The target is an rRNA maturation factor from the Microgenomates group, possibly a single domain of it: MLKVLIKKQSNYPISNLKIRKTLEAFFEKHGMVSDSVVYVSIVGEKTMLELARKYLGEKNTLHNVLSFTEGETKGEFVYPNDKMLRLGEIILCYPKIFSEAKEEGVMIEKKALDLVEHAGLHLMGIHHE

The starting design is a 66-residue minibinder: MKLGLSPLFLDLLVIEVAEGKVEVDPEDPDEVEEAKKQIEGMSEEEREKLAKQLMEQMKNMKAKAN

Structure prediction before any mutation:
């Protein structure tokens, strides 16, 4: 079972239900058997630039998506003892996705959901290797 | 707070609640809405203490770009 927790910094028109279904189908297709949690935040440019600066050491690179894992350290202070595998975070930058989708001539939500799948692959690589 | 939210998710949520700029889907799991309500009920001192705790937990996070 996959639990997907979603929040947005503004009224960004990407369906939460479609994000959830996309991740559920993706992890099922790739053989995820443990009860798992993934966290999704849809953010603006300011937040994404700050995250890239803080965690990637990048000064002026605006990413469309970032994924985060806890690496070698597992934080016990925030999580209940519920036997759920915390896969990590997906951060989507809506303004960047909008700009790229327009340039490419594709639907914005289609591009966003494709990026969600790509981020899911990164999270799986860390947890399945 | 032990609502099953990651340190990064909570850190962003604290800022977003303070700015009044967070939308949570009412059909999503209640954990996010409950965390939002708890943060709204915190004093400025409690929020700062939480933010410091979260910053320490995030020191070892790894980020990957597309």
């Amino acid at each position: 079972m996959l639990k997907v927790l979603i929040k947005k910094q503004s009224n960004y028109p990407i369906s939460n239900l479609k994000i959830r279904k996309t991740l559920e189908a993706f992890f099922e297709k790739h053989g995820m058997v443990s009860d798992s949690v993934v966290y999704v935040s849809i953010v603006g440019e300011k937040t994404m630039l700050e995250l890239a600066r803080k965690y990637l050491g990048e000064k002026n690179t605006l990413h469309n998506v970032l994924s985060f894992t806890e690496g070698e350290t597992k934080g016990e202070f925030v999580y209940p003892n519920d036997k759920m595998l915390r896969l990590g975070e997906i951060i989507l930058c809506y303004p960047k996705i909008f700009s790229e989708a327009k340039e490419e001539g594709v639907m914005i939500e289609k591009k966003a959901l494709d990026l969600v799948e790509h981020a899911g692959l990164h999270l799986m690589g860390i947890h399945h290797e | 707070m032990k609502l099953g939210l990651s340190p990064l998710f909570l850190d962003l949520l604290v800022i977003e609640v303070a700015e009044g700029k967070v939308e949570v889907d009412p059909e999503d799991p209640d954990e996010v809405e409950e965390a939002k309500k708890q943060i709204e009920g915190m004093s400025e001192e409690e929020r700062e203490k939480l933010a410091k705790q979260l910053m320490e937990q995030m020191k070892n996070m790894k980020a990957k770009a597309n």

The site spans the target's strands and nearby helices and loops. The binder's first helix sets L8 against target F68 and E89, and F9 against target L5, K7 and Y39. Near its C-terminus, a short binder strand pairs with the backbone of target S67 and T69.

All structures and outcomes here are computed, not measured, with each effect judged by comparing predicted interfaces. Each step modifies the best design so far, called the reference. Residues belong to the binder unless labelled as the target's.

## Step 1: P7→D/K21→Q/V32→K

Against the starting reference, P7→D/K21→Q/V32→K is predicted to be far worse. Originally, P7 in the first helix rests on target V78, V32 in the second rests on target L5, and loop residue K21 grazes target K8 and Q9. Putting charges at two hydrophobic contacts is a plausible cause, but the variant cannot be placed reliably, so its contacts are unknown.

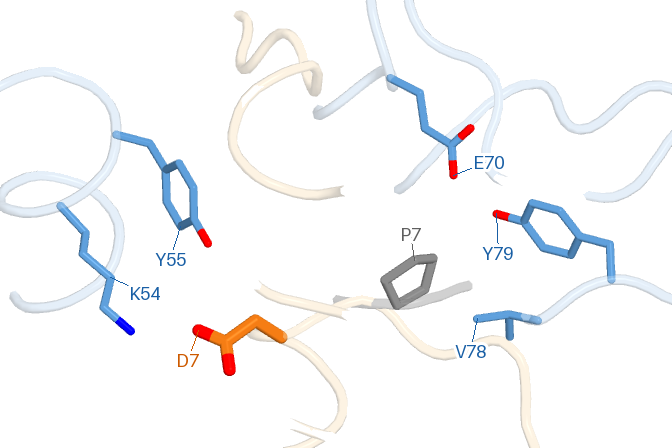
P7→D, overlaid on the earlier pose near target V78 and Y79, with the old side chain gray, the new one orange and target residues blue. In every panel, a dashed line is a polar contact in that particular model; only those that persist from model to model count as bonds in the text.

## Step 2: N60→L

Carrying N60→L, the binder forms a weaker predicted interaction than the reference does. N60, in the third helix, touches target T73 and hydrogen-bonds to it. Leucine's side chain cannot make that bond, which may explain the loss, although the model finds no dependable pose.

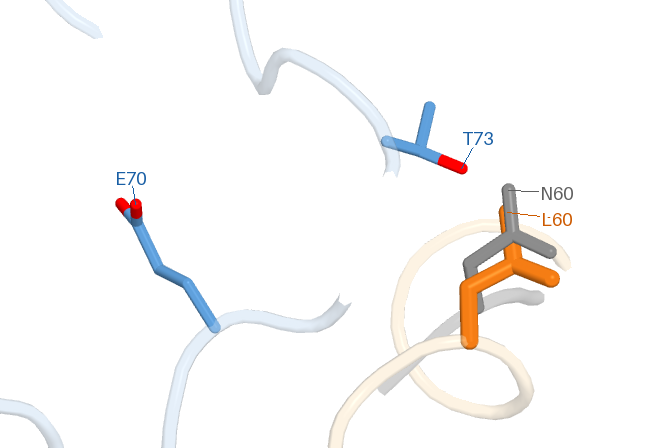
N60→L beside target E70 and T73.

## Step 3: D25→M/E31→K

With D25→M/E31→K, predicted affinity falls sharply. Loop residue D25 lies against target N16 in the reference, and E31 in the second helix forms a salt bridge with target K3. Reversing that charge could turn attraction into repulsion, but the new pose is uncertain and neither replacement is tested alone.

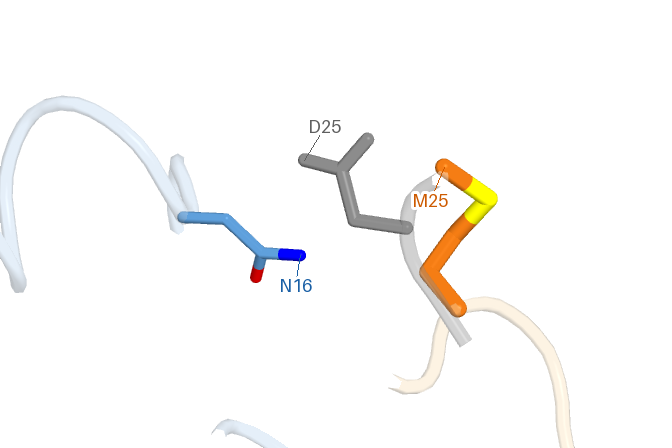
D25→M beside target N16.

## Step 4: I15→K

Once I15→K is made, the binder is expected to grip the target more tightly than the reference does. Neither residue at this first-helix position keeps a steady contact with the target. Elsewhere, E23 lets go of target N11 and N66 stops packing against target H118, so the contacts do not explain the gain. K15 is carried forward.

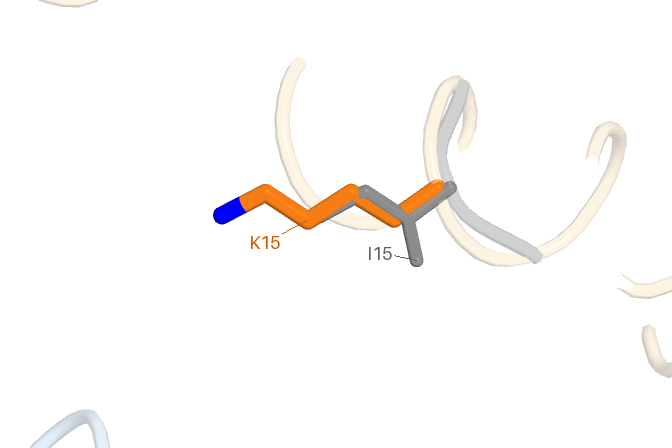
I15→K, with no target residue close enough to draw.

## Step 5: E23→D

E23→D leaves the binder's predicted potency about the same. Loop residue E23 shares a backbone hydrogen bond with target K8, whereas the shorter aspartate only brushes target N11. That bond therefore seems dispensable here. The reference keeps E23.

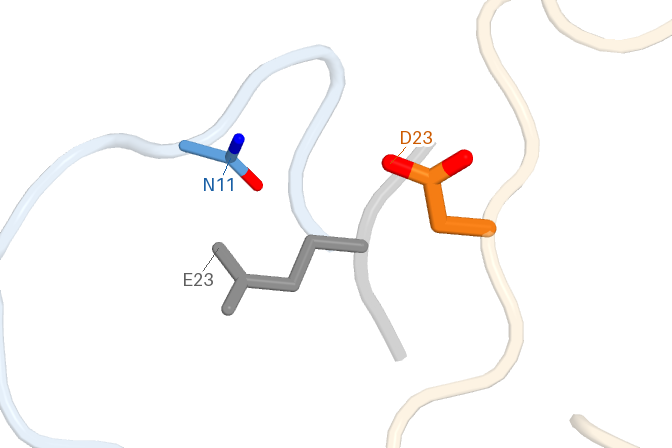
E23→D near target N11, with the old binder overlaid on the new pose.

## Step 6: F9→D/D28→Y/A63→Y

Compared with the reference, F9→D/D28→Y/A63→Y is computed to be far worse. Beforehand, F9 lies across target L5, I6, K7 and Y39, loop residue D28 pairs with target R20, and strand residue A63 fits against target L56 and F68. Aspartate may suit the F9 patch poorly, and tyrosine may crowd position 63 or cost the salt bridge at 28. No trustworthy pose emerges, and these causes cannot be separated.

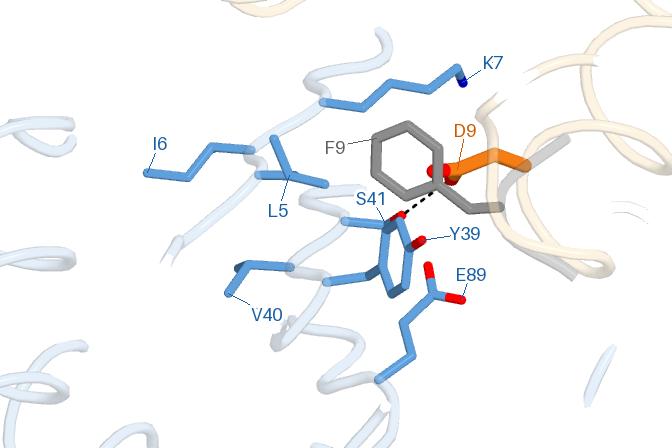
F9→D among target L5, I6, K7 and Y39.

## Step 7: L8→N/M58→G

Carrying L8→N/M58→G, the binder is modelled to interact more weakly than the reference. N8 gives up leucine's contact with target F68, instead touching target Y55 and hydrogen-bonding to target E89. In the third helix, M58 skims target K54 and Y55, and glycine skims only the latter. The new polar bonds may not repay the lost hydrophobic packing, though glycine could also destabilize the helix.

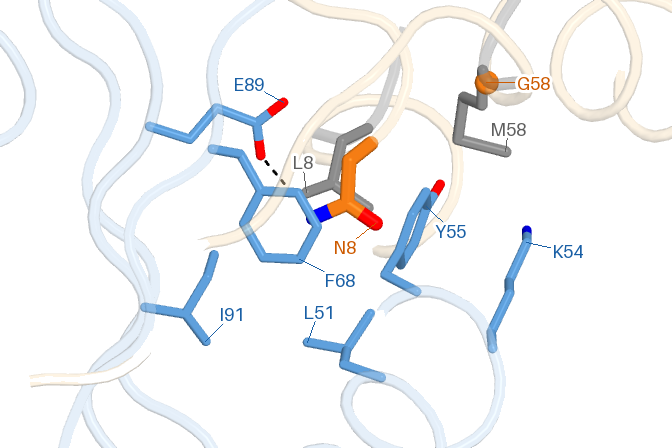
L8→N/M58→G near target K54, Y55, F68 and E89.

## Step 8: K2→N/M58→A/K64→H

With K2→N/M58→A/K64→H, predicted affinity goes up. Strand residue H64 keeps lysine's backbone bond to target S67 and its contact with target H122. It also lies against target S67, F68 and I126 and adds a hydrogen bond to target T69, suggesting that a polar ring suits this spot.

Loop residue N2 settles onto target P80, which lysine only grazes, and the A58 backbone bonds to target Y55, while D28 loses its salt bridge to target R20. All three replacements enter the reference and share the credit.

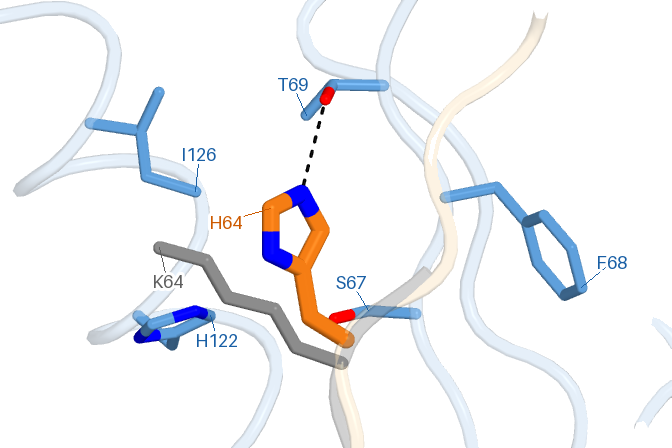
K64→H among target S67, F68, T69, H122 and I126.

## Step 9: F9→W

F9→W renders the binder less potent in the prediction. Tryptophan still touches target K7 and Y39 and adds a hydrogen bond to the backbone of target V40, but it loses target L5 and I6. The larger ring apparently fits this patch less well, so F9 stays.

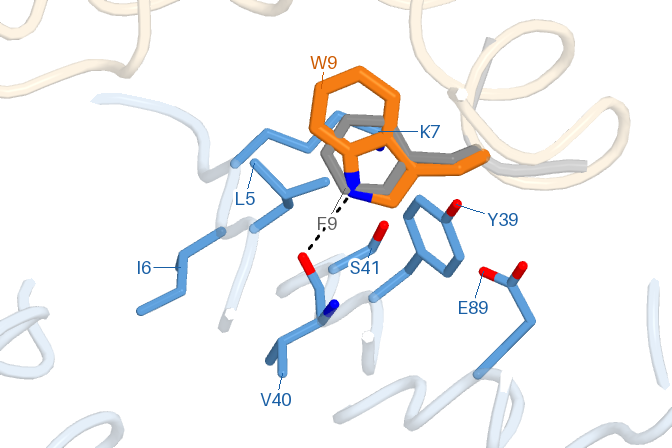
F9→W among target L5, I6, K7, Y39 and V40.

## Step 10: G4→T/N66→T

Relative to the reference, G4→T/N66→T is predicted to be far worse. In the N-terminal loop, T4 retains glycine's backbone bond to target Y39, although N2 leaves target P80. At the other end, N66 rests against target V65 and H118, which threonine hardly reaches. Either end could be responsible, and these modest changes do not fully explain so large a drop.

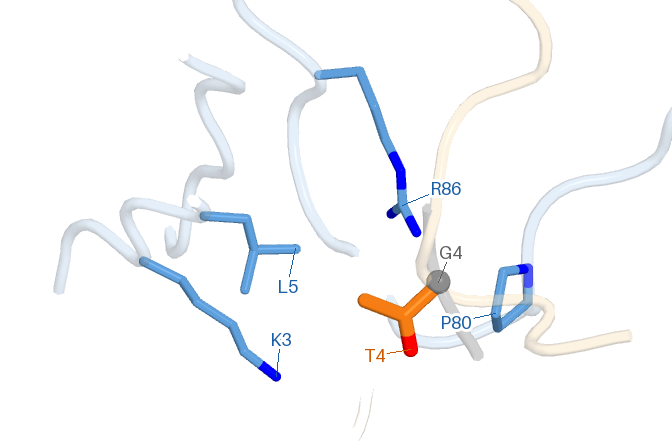
G4→T near target K3, L5, P80 and R86.

## Step 11: L5→M/E27→R/A65→M

Carrying L5→M/E27→R/A65→M, the binder has a much weaker computed interaction than the reference. All three positions lie in loops. E27 forms a salt bridge with target K8 and hydrogen bonds with target N16, whereas arginine holds no lasting contact. Position 5 shifts from target L5 to target Y39, and M65 leans more fully on target L56 and H63 than alanine does. The charge reversal is a reasonable suspect, but it is not isolated.

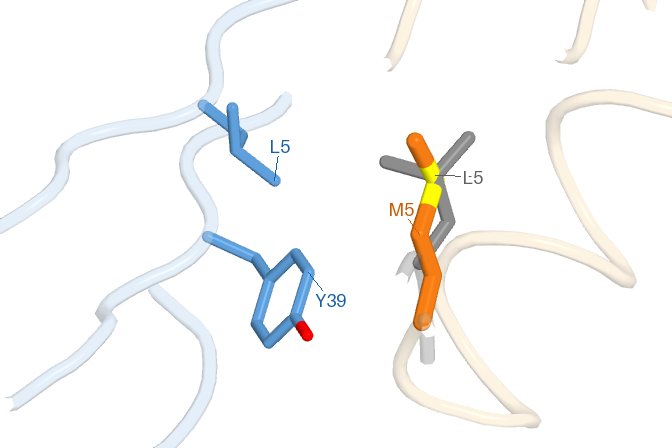
Binder L5→M beside target L5 and Y39.

## Step 12: D11→Y/M55→W

With D11→Y/M55→W, predicted affinity rises. D11 in the first helix has no stable target partner, but tyrosine reaches target E50 and K54 with hydrogen bonds. In the third helix, W55 keeps methionine's contact with target K54 and adds target Y55. Nearby, Q57 gains contacts along the target's G75–F77 loop. The two aromatic side chains plausibly help by reaching across to the target helix, and they join the reference as a pair.

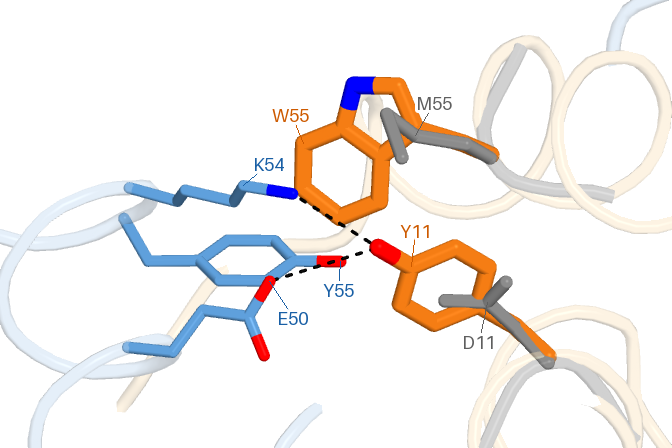
D11→Y/M55→W beside target E50, K54 and Y55.

## Step 13: L13→M

Once L13→M is made, the binder is expected to hold the target more loosely than the reference does. Both side chains reach from the first helix to target K7, so the local contact offers no explanation. K21, E23 and D25 lose interactions along target K8–S10, which may outweigh the contacts gained elsewhere.

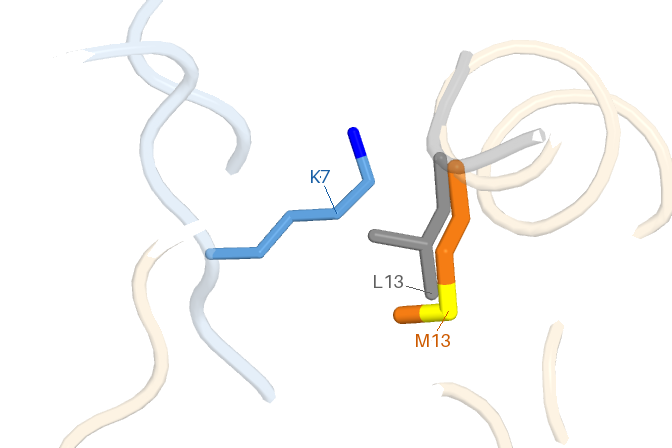
L13→M beside target K7.

## Step 14: L5→F/A58→M

L5→F/A58→M greatly lowers the binder's predicted potency. F5 touches target L5 as leucine does, and M58 keeps the backbone bond to target Y55 while adding packing there. However, Y11 loses its bond to target K54, and W55 comes off target Y55. The extra bulk may disturb the fit against that helix.

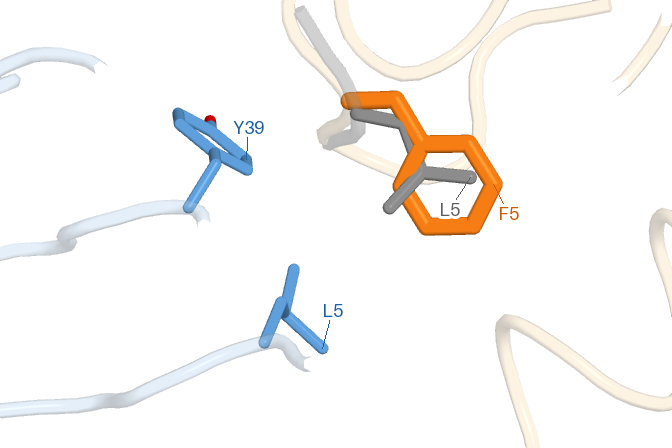
Binder L5→F beside target L5 and Y39.

## Step 15: E27→M/H64→F

Set against the reference, E27→M/H64→F is computed to be worse. M27 gives up glutamate's links to target K8 and N16. F64 preserves the backbone pairing with target S67 and still touches target H122 and I126, but it loses the hydrogen bond to target T69 and packing against target S67 and F68. Both replacements remove polar groups that have partners, so either could account for the decline.

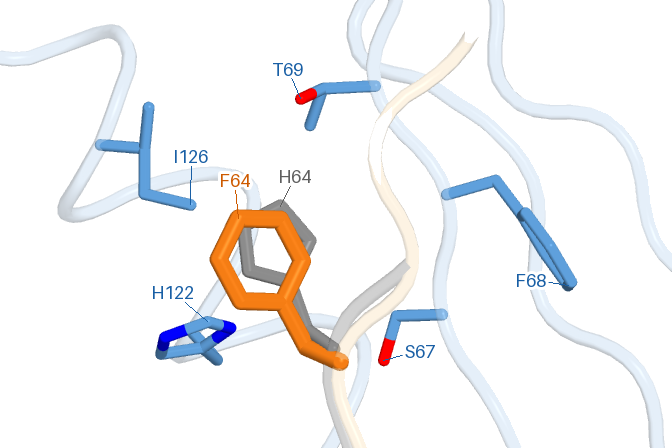
H64→F among target S67, F68, T69, H122 and I126.

## Step 16: L5→F/E23→A/A58→L

Carrying L5→F/E23→A/A58→L, the binder is predicted to interact far more weakly than the reference. F5 stays on target L5 and L58 keeps the backbone bond to target Y55, but A23 loses the hydrogen bonds to target S10. As in step 14, F5 with a larger residue at 58 coincides with Y11 losing target K54. Crowding is again plausible, though it cannot be assigned to one position.

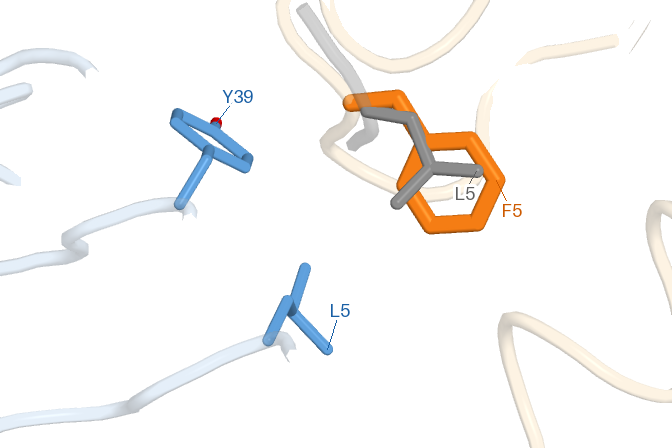
Binder L5→F near target L5 and Y39.

## What this target wants

The best design comes from step 12 and carries K2→N/D11→Y/I15→K/M55→W/M58→A/K64→H. Its interface is confidently modelled, and it is predicted to bind far better than the start.

Its sequence is: MNLGLSPLFLYLLVKEVAEGKVEVDPEDPDEVEEAKKQIEGMSEEEREKLAKQLWEQAKNMKAHAN

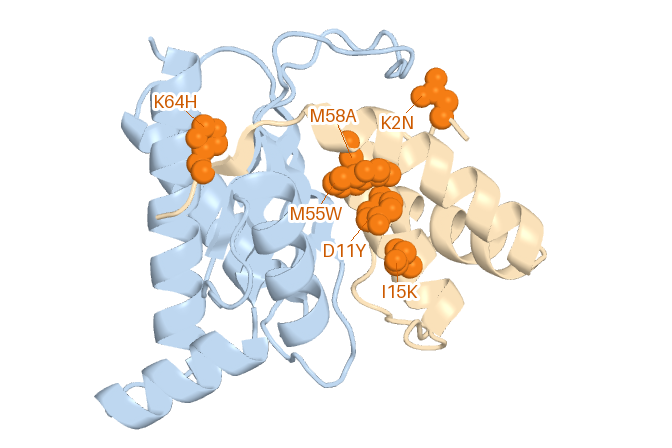
The final complex, with the target pale blue, the binder pale orange and side chains that differ from the start as orange spheres.

The predictions favor a hydrophobic centre, with L8 against target F68 and F9 across target L5, I6, K7 and Y39. Beside it, they favor a strand paired with target S67 and T69, carrying a small A63 and an H64 that both packs and hydrogen-bonds. Facing target E50, K54 and Y55, they favor aromatic Y11 and W55 together with a compact A58.

Around the edge, the preferred residues are polar: acidic E27 and E31 opposite target K8 and K3, and asparagine at 60. K15 and L13 are also preferred, for reasons the contacts leave unclear.

The predictions disfavor reversing those acidic charges, putting charges on hydrophobic contacts, and enlarging F9. Designs that replace L5, add bulk at 58, or put threonine at both 4 and 66 also fare badly. Much of this evidence comes from combined replacements, so the preferences at 9, 13, 15 and 60, each tested alone, are the most directly supported.